Fitting an antibody to the mixed surface of a hydrogenase formation chaperone

A surface that interleaves small hydrophobic residues with charges of both signs poses an awkward chemical problem. A binder must cover the nonpolar parts while offering each nearby charge a partner or continued access to water. The site considered here, on a HypC/HybG/HupF family hydrogenase formation chaperone from a Chloroflexota bacterium, is such a surface. All structures and binding effects described below are computed predictions, with no laboratory measurement behind them.

The target sequence is: MCLVLPSRVVALGDNQVEVELADGQRAVVDATLKPDLSVGDYVLVDRGIVVDSIAADEAQVILSMYREIGELLEAEDARA

The starting antibody Fv is: VH: EVQLQESGTELVKPGASVKISCKASGYTFTKYEMHWVKQRPEQGLEWIGYIKPRQGRTKYNEKFKVKATLTADQSSSTAYMQLNSLTSEDSAVYFCKRIYNIYNGNDYWGQGTTLTVSS VL: DIELTQSPSSLSASLGGKVTITCKASQDVQKLLGWYQHKPGKGPRLLIHYTSTLEPGIPSRFRGSGSGRDYSFSISNLEGGDIATYYCLQSDGLYTFGGGTKLEIK

Predicted complex (target, then binder):
Amino acid sequence: MCLVLPSRVVALGDNQVEVELADGQRAVVDATLKPDLSVGDYVLVDRGIVVDSIAADEAQVILSMYREIGELLEAEDARA
Amino acid sequence: EVQLQESGTELVKPGASVKISCKASGYTFTKYEMHWVKQRPEQGLEWIGYIKPRQGRTKYNEKFKVKATLTADQSSSTAYMQLNSLTSEDSAVYFCKRIYNIYNGNDYWGQGTTLTVSS
Amino acid sequence: DIELTQSPSSLSASLGGKVTITCKASQDVQKLLGWYQHKPGKGPRLLIHYTSTLEPGIPSRFRGSGSGRDYSFSISNLEGGDIATYYCLQSDGLYTFGGGTKLEIK
């Protein structure tokens, strides 16, 4: 199962946007399917393509859940 | 080459309205927000608002919501700002700007329109 | 609207020195904060976006940092060409300029 995490638009380009991914890394992704993005928007990126945008409150719920899962996995690894 | 050409200097009377234009060239006008910025020497830079030219969608700084109206004409690649009920507080330089582009790193700014509201 | 408190409002420094300017937001702006240089007779020039990313052609003696509500900008090895007014700009939802910092070099 592929978990699609929200990314945040930090800069605009012609048919691309620069995003900050959920892990804090930056990437330039294809935004042709969503031509009307603004800086600060949350987007769903699949294989380098913006496939949708979501509301900030929905994005925060998803990111909170992801962070919580990551903490659980790190606690498991630390006991190993 | 990206260029933003603003209308020229305006001298107007209090209570009047003015419409400042910003003609864009060198890029796809409908793909970028057009922003408007007010400059006064003592107050610095103030963000007025933006328009998304494809949809005509606008957002405004609350201070300017009543004062300013932003429009765009896709066929001429021109953005407009109308300022209403002019007072001496509206005397300023007004810039249009296109927001940052990841390819070239800088905003693009018009040359500025000097508006003088005189007695 | 988000307010930005930029400090100081003016600065005087020596050639070759270092200055630091701060910008405090009224709420968390999630690193969506940039820095502009504005010289008389020219349009403003973007130096830094997203807290710390230098724009192409901007020397590394310009630096930005911060998170949450608290952001800083510094210029090292000051040159005469750095005489300008500097502004922070937040872009989280809406856009707000800081009040500006006028830099003079003695």

Numbering is sequential along each chain rather than by an antibody scheme, and binder residues are labelled heavy-chain or light-chain. On the target, strands present V10, A11 and L12 alongside the charged R8, E18, E20 and R26. One loop carries G13, D14 and N15, and another runs from P35 to V39. The heavy chain meets both loops and the target's A11 and L12, while the light chain covers V10, V39 and the charged strand residues. The starting design is the initial running best.

The first trial combines heavy-chain Y32K with light-chain Y50E. From what the model says, the pair likely diminishes binding greatly. Heavy-chain Y32 had rested on the target's G13 and D14 and hydrogen-bonded to their backbone, while light-chain Y50 covered V10, E20 and R26 and hydrogen-bonded to E20. The variant cannot be placed reliably, so its contacts are unknown, but a glutamate would plausibly cover V10 poorly and repel E20.

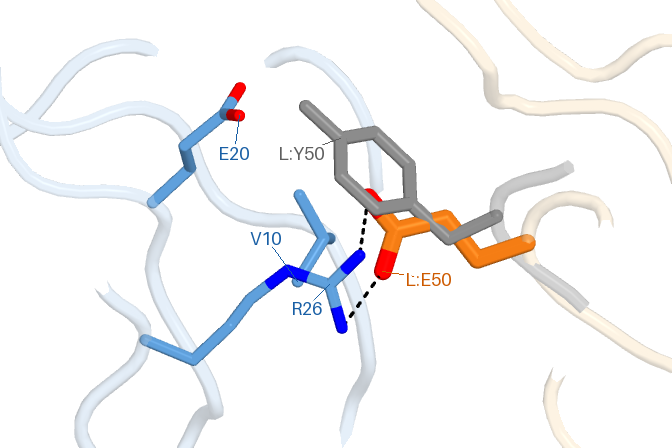
Light-chain Y50E beside target V10, E20 and R26, with the old side chain gray, the new one orange and target residues blue. The close-ups each come from a single predicted structure, whose polar contacts are dashed; the text follows the consensus of the predictions, so the two can differ.

With heavy-chain Y103D and light-chain L32F/Y50R/T53I, the predicted hold on the target loosens sharply. Heavy-chain Y103 had lain against the target's G13, D14 and Q16, light-chain L32 against R8, V10 and V39, and light-chain T53 had hydrogen-bonded to R26. Isoleucine cannot make that bond, and arginine at light-chain 50 would face the like charge of R26. No dependable structure emerges to apportion the loss.

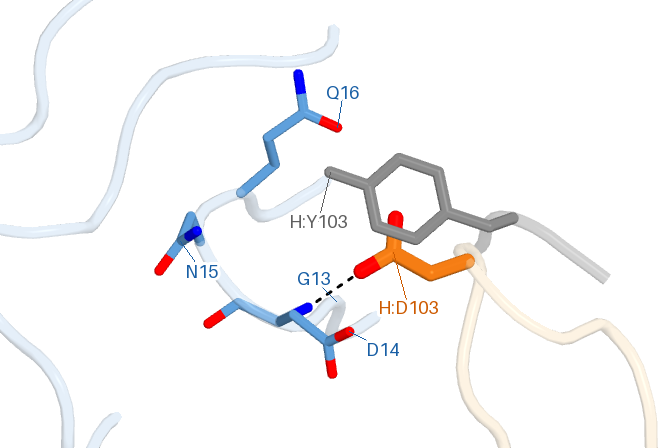
Heavy-chain Y103D with target G13, D14, N15 and Q16.

Modeling suggests that, upon heavy-chain Y103R and light-chain D92L, the binder loses affinity. The arginine finds no lasting partner, despite the acidic target residue D14 beside the former tyrosine. The leucine only grazes the target's R8, with which the aspartate had formed a salt bridge, and the bridge from light-chain K31 to the target's E20 also disappears. Either substitution could account for the decline.

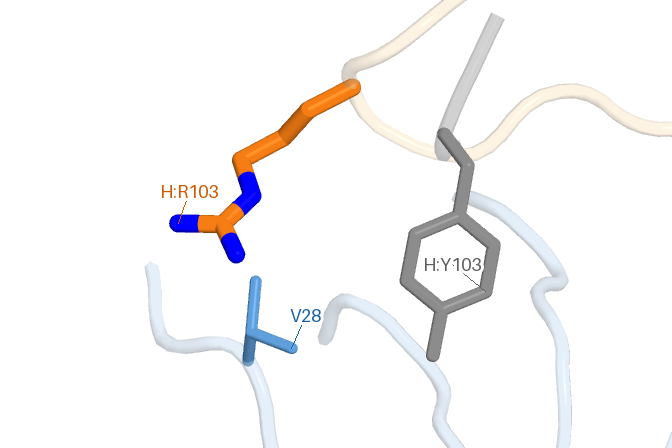
Heavy-chain Y103R with target V28, the old binder laid onto the new pose.

Predicted engagement by the variant bearing heavy-chain R54T/Y100E and light-chain L32I wanes greatly, and its position on the target is unresolved. Threonine cannot reproduce the salt bridge from heavy-chain R54 to the target's D36, and glutamate puts a charge where heavy-chain Y100 covered the nonpolar A11. Isoleucine preserves the hydrophobicity of light-chain L32 but branches nearer the backbone, which may alter its fit.

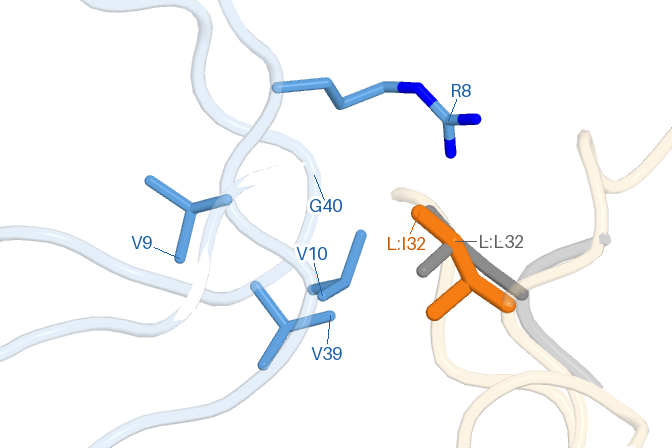
Light-chain L32I with target R8, V9, V10, V39 and G40.

The computed affinity of the heavy-chain Y32W/E33G and light-chain Y50R variant, set against the running best, comes out far behind. Again no trustworthy arrangement is found. Tryptophan adds bulk beside the target's G13 and D14, glycine removes the side chain that hydrogen-bonded to S38, and arginine replaces the ring over V10. Any attraction between that arginine and the target's E20 appears insufficient to offset the combined changes.

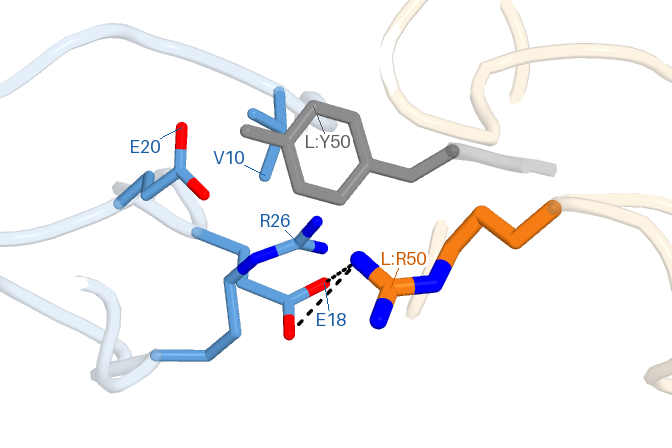
Light-chain Y50R with target V10, E18, E20 and R26.

Heavy-chain K52L/R54N with light-chain Y50I/D92Q likely weakens binding severely, according to the model, which settles on no clear complex. Heavy-chain K52 had hydrogen-bonded to the target's S38 and the backbone of D36, something a leucine side chain cannot do. The other substitutions remove the charges paired with the target's D36 and R8 and the hydroxyl directed at E20, so polar attachments are probably lost across the site.

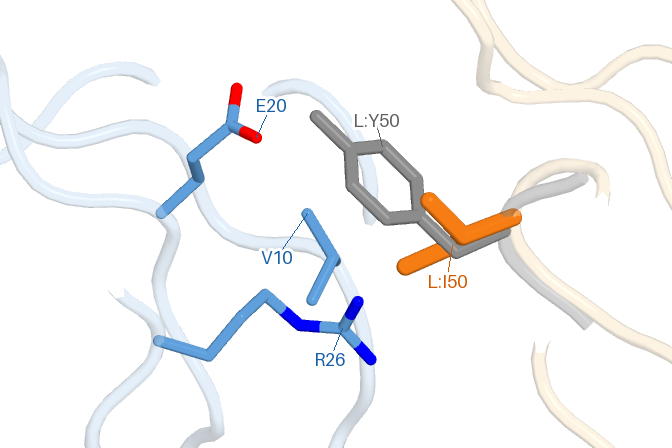
Light-chain Y50I with target V10, E20 and R26, the variant laid onto the earlier design's pose.

With heavy-chain Y100N/Y103K and light-chain Y50R, the modelled hold slackens greatly. The replaced tyrosines had lain over the target's A11, its G13 loop and V10, respectively. Although the new contacts cannot be determined, exchanging broad rings for polar or flexible charged side chains would be expected to give up much close-fitting surface.

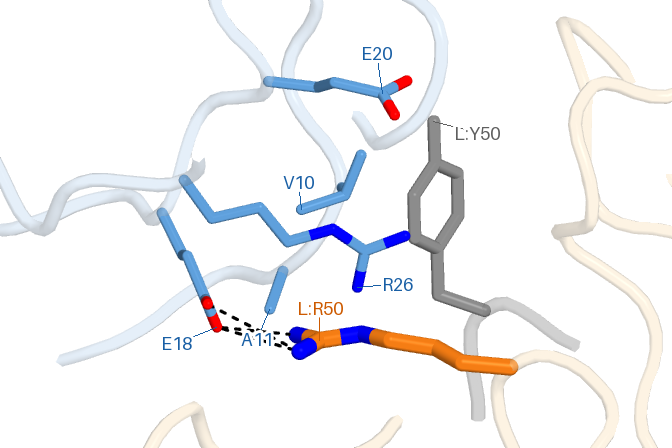
Light-chain Y50R with target V10, A11, E18, E20 and R26.

Upon heavy-chain Y32L/Y103E, modeling suggests that the binder gains affinity. The leucine still meets the target's G13, though the tyrosine's backbone hydrogen bonds are gone. The glutamate retains contact with G13, D14 and Q16 and hydrogen-bonds to the backbone of D14, N15 and Q16. A carboxylate suits backbone amide groups, which may outweigh its closeness to the negative D14. Heavy-chain N101 also gains a hydrogen bond to the target's D14, and heavy-chain I102 trades contact with G13 for E18. Both substitutions are carried forward, their separate contributions unknown.

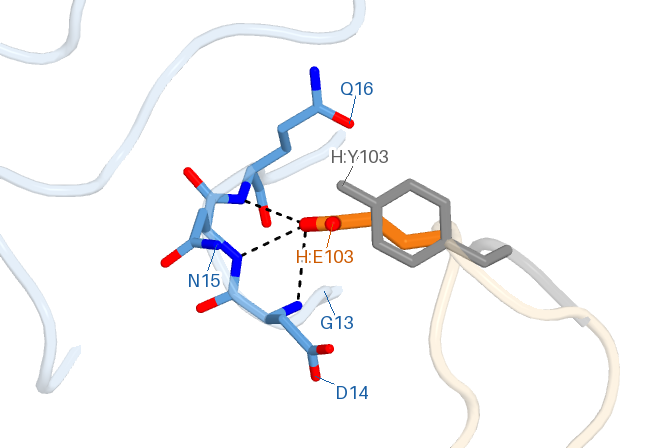
Heavy-chain Y103E with target G13, D14, N15 and Q16.

Engagement by the next variant, heavy-chain N101S with light-chain T53D/S91Y, is predicted to intensify. The aspartate converts a hydrogen bond with the target's R26 into a salt bridge, and the tyrosine lies against V39, which serine had scarcely reached. The new heavy-chain serine gives up the asparagine's hydrogen bond to the target's D14, but heavy-chain E103 no longer crowds that residue's charge. Each change could contribute, and all three enter the running best.

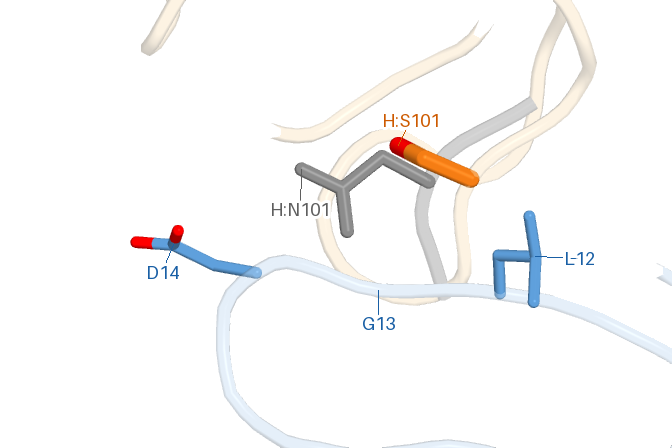
Heavy-chain N101S with target L12, G13 and D14.

For heavy-chain L32Y/Q55N/S101N with light-chain Y91D, predicted affinity falls far short of the running best. The restored tyrosine hydrogen-bonds to the target's D14, and asparagine at heavy-chain 55 keeps the bond to D36. However, the aspartate hardly reaches the target's V39, heavy-chain I102 leaves E18, and heavy-chain E103 again approaches the charge of D14. The added hydrogen bond evidently does not compensate, although no single cause is isolated.

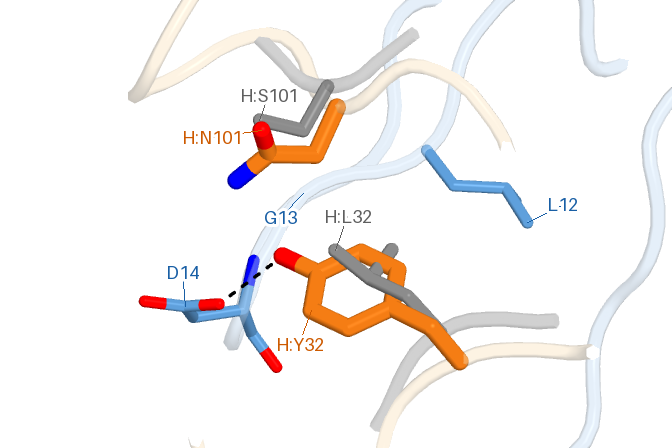
Heavy-chain L32Y/S101N with target L12, G13 and D14.

From what the model says, heavy-chain S101R/I102Q with light-chain D53Q likely reduces binding drastically, leaving the complex ill-defined. Heavy-chain I102 had nestled among the target's A11, L12, G13, V17 and E18, with a backbone-to-backbone hydrogen bond to L12. A polar glutamine probably suits this seat poorly, and the neighboring arginine demands more room than serine. The light-chain substitution also removes the charge paired with the target's R26.

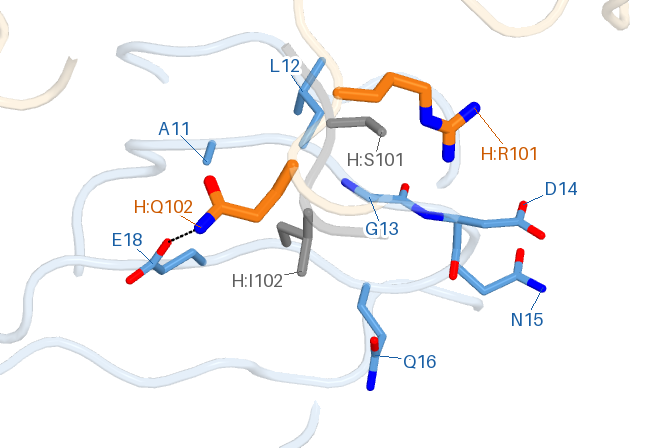
Heavy-chain S101R/I102Q with target A11, L12, G13, D14, N15, Q16 and E18.

With heavy-chain I99V/Y100S, the computed hold loosens. Valine loses the isoleucine's marginal contact with the target's L12, and serine merely brushes L12 where tyrosine had covered A11. Heavy-chain E103 also sits near the target's D14 again. Both replacements are smaller, suggesting that this nonpolar stretch is left insufficiently covered.

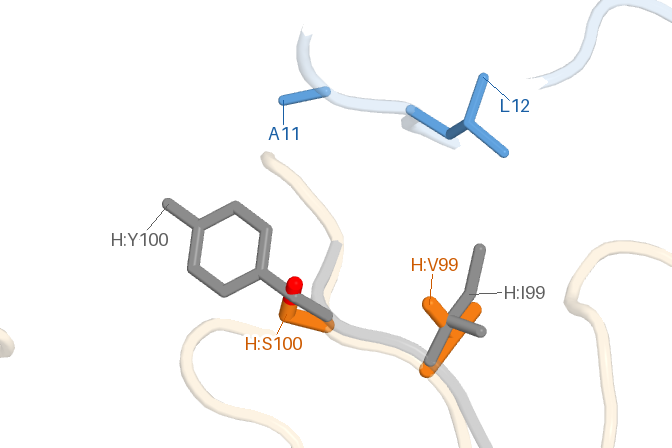
Heavy-chain I99V/Y100S with target A11 and L12.

Modeling suggests that heavy-chain T28N/Q55N/N106T with light-chain Y95R raises affinity. Of the new residues, only heavy-chain N55 engages the target consistently, preserving the hydrogen bond to D36 with a shorter side chain. Heavy-chain L32 meanwhile settles against the target's L12 and G13. An indirect adjustment of the binder's loops is possible, but the contacts do not really explain the gain. All four substitutions are carried forward.

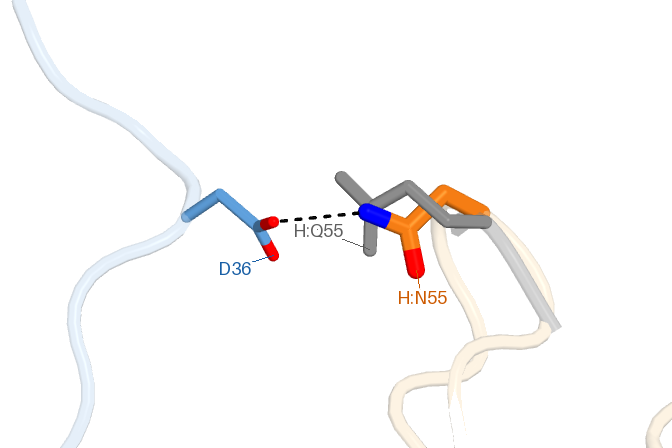
Heavy-chain Q55N with target D36.

Predicted engagement by the light-chain Q30S/Y91E variant persists essentially unchanged. Serine keeps the hydrogen bond to the target's R8 without the glutamine's broader contact, while glutamate only skims V39. The ring at light-chain 91 therefore appears dispensable here, which cautions against blaming its loss alone for the earlier Y91D result. Neither substitution is kept.

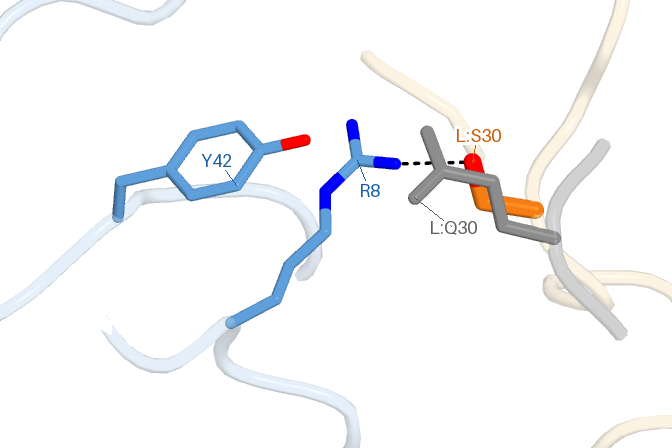
Light-chain Q30S with target R8 and Y42.

The modelled affinity of heavy-chain E33G with light-chain L32A/Y50H/Y91Q comes out far behind the running best. Glycine forfeits the hydrogen bond to the target's S38, alanine no longer reaches V10 or V39, and glutamine makes little contact with V39. Histidine stays against the target's R26 but loses both V10 and the bond to E20. Uncovering the two valines together is a plausible cause.

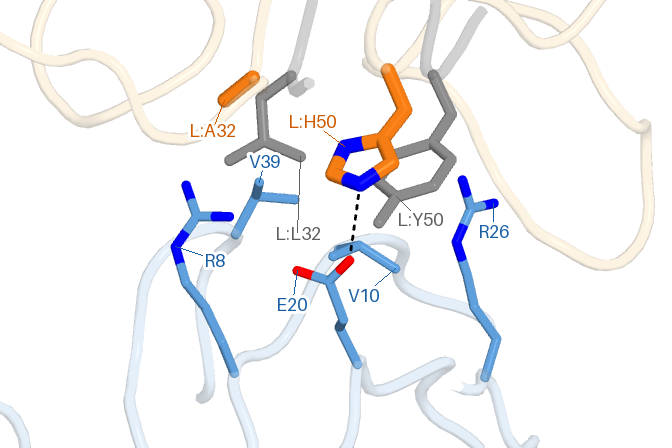
Light-chain L32A/Y50H with target R8, V10, E20, R26 and V39.

According to the model, light-chain Q30S/L94P likely has little effect on binding. Serine again hydrogen-bonds to the target's R8, and neither leucine nor proline at light-chain 94 makes sustained contact. A new salt bridge from heavy-chain R57 to the target's D36 may balance the loss of heavy-chain E33's bond to S38 and heavy-chain L32's contact with L12. The running best is retained.

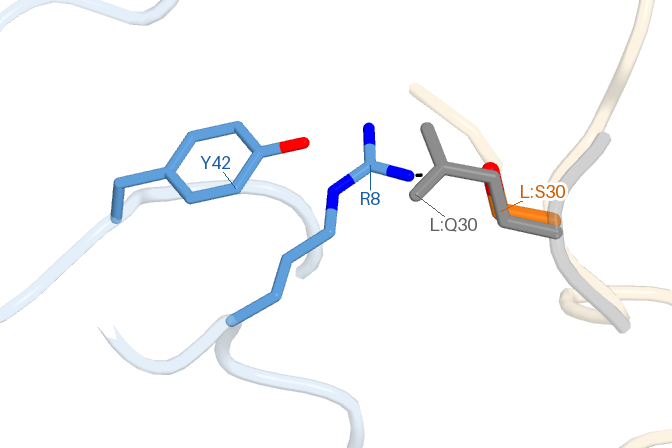
Light-chain Q30S with target R8 and Y42.

With heavy-chain E103R and light-chain Y91E/D92L, the predicted hold loosens greatly. Arginine abandons the glutamate's hydrogen bonds to the target's Q16 and D14 backbone and finds no stable replacement. Light-chain Y91E has already been tolerated, and light-chain D92 by now only grazes the target's G40. The arginine is thus the likeliest cause, though both variants containing it also carry light-chain D92L.

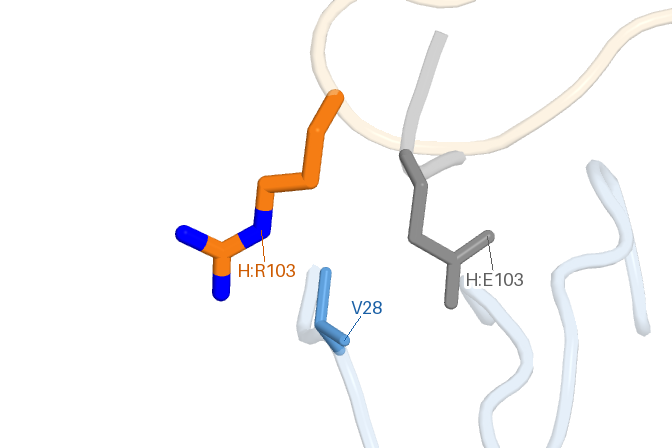
Heavy-chain E103R with target V28, the old binder laid onto the new pose.

Upon heavy-chain Y100W/I102H and light-chain D53W/G93M, modeling suggests a large loss of affinity. The heavy-chain tryptophan still covers the target's A11, but histidine meets only V28, surrendering the isoleucine's seat and backbone bond to L12. The light-chain tryptophan spreads over the target's V10, E18, E20 and R26 at the cost of the salt bridge, and methionine finds no partner. Heavy-chain contacts with the target's P35, L37 and S38 also lapse. Added bulk apparently cannot replace a specific fit.

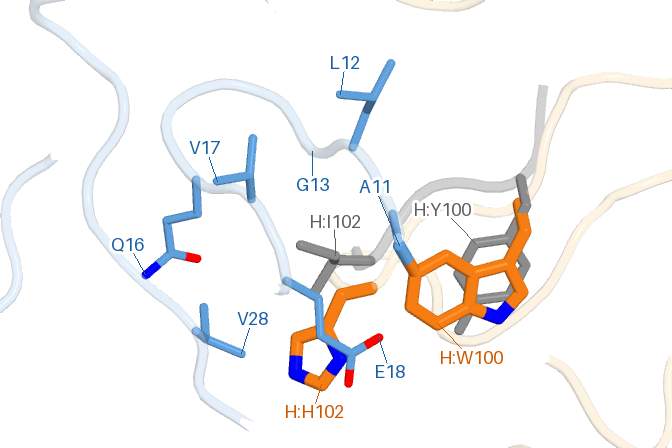
Heavy-chain Y100W/I102H with target A11, L12, G13, Q16, V17, E18 and V28.

The best design overall is that of the thirteenth trial, carrying heavy-chain T28N/Y32L/Q55N/N101S/Y103E/N106T and light-chain T53D/S91Y/Y95R. It is predicted to bind far better than the start, although its modelled interface is only moderately certain.

Its sequence is: VH: EVQLQESGTELVKPGASVKISCKASGYNFTKLEMHWVKQRPEQGLEWIGYIKPRNGRTKYNEKFKVKATLTADQSSSTAYMQLNSLTSEDSAVYFCKRIYSIENGTDYWGQGTTLTVSS VL: DIELTQSPSSLSASLGGKVTITCKASQDVQKLLGWYQHKPGKGPRLLIHYTSDLEPGIPSRFRGSGSGRDYSFSISNLEGGDIATYYCLQYDGLRTFGGGTKLEIK

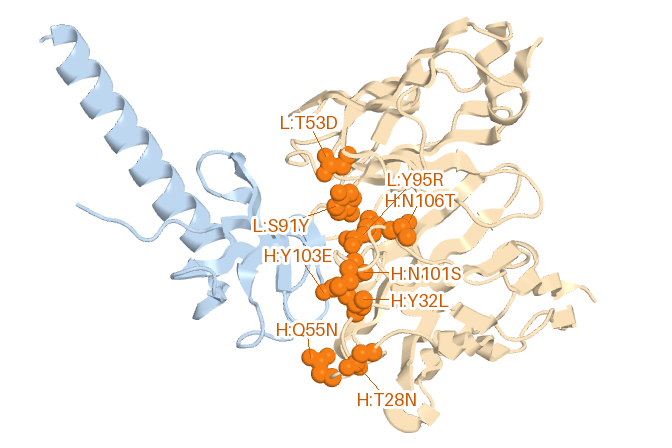
The whole final complex, with the target pale blue, the binder pale orange and side chains that differ from the start as orange spheres.

The predictions favor a binder that covers the target's small nonpolar residues closely. Isoleucine at heavy-chain 102 sits against A11 and L12 and pairs with the target's backbone, supported by an aromatic ring at heavy-chain 100 and leucine at heavy-chain 32. Leucine at light-chain 32 covers the target's V10 and V39, and tyrosine at light-chain 50 spans V10 and R26 while hydrogen-bonding to E20. Every variant replacing that tyrosine fares far worse, though always with other substitutions present.

Around this core, the predictions favor glutamate at heavy-chain 103 against the backbone of the target's D14 loop, a small residue at heavy-chain 101, an acid at light-chain 53 opposite R26, and hydrogen-bonding side chains at heavy-chain 52 and 55 for the D36 to S38 segment. Light-chain 30, 91 and 94 appear more permissive. The predictions disfavor shrinking or charging the nonpolar core, replacing heavy-chain I102 with a polar residue, and placing a base at heavy-chain 103 merely because the target's D14 is near. Since the substitutions come in groups, these preferences remain inferences from combinations.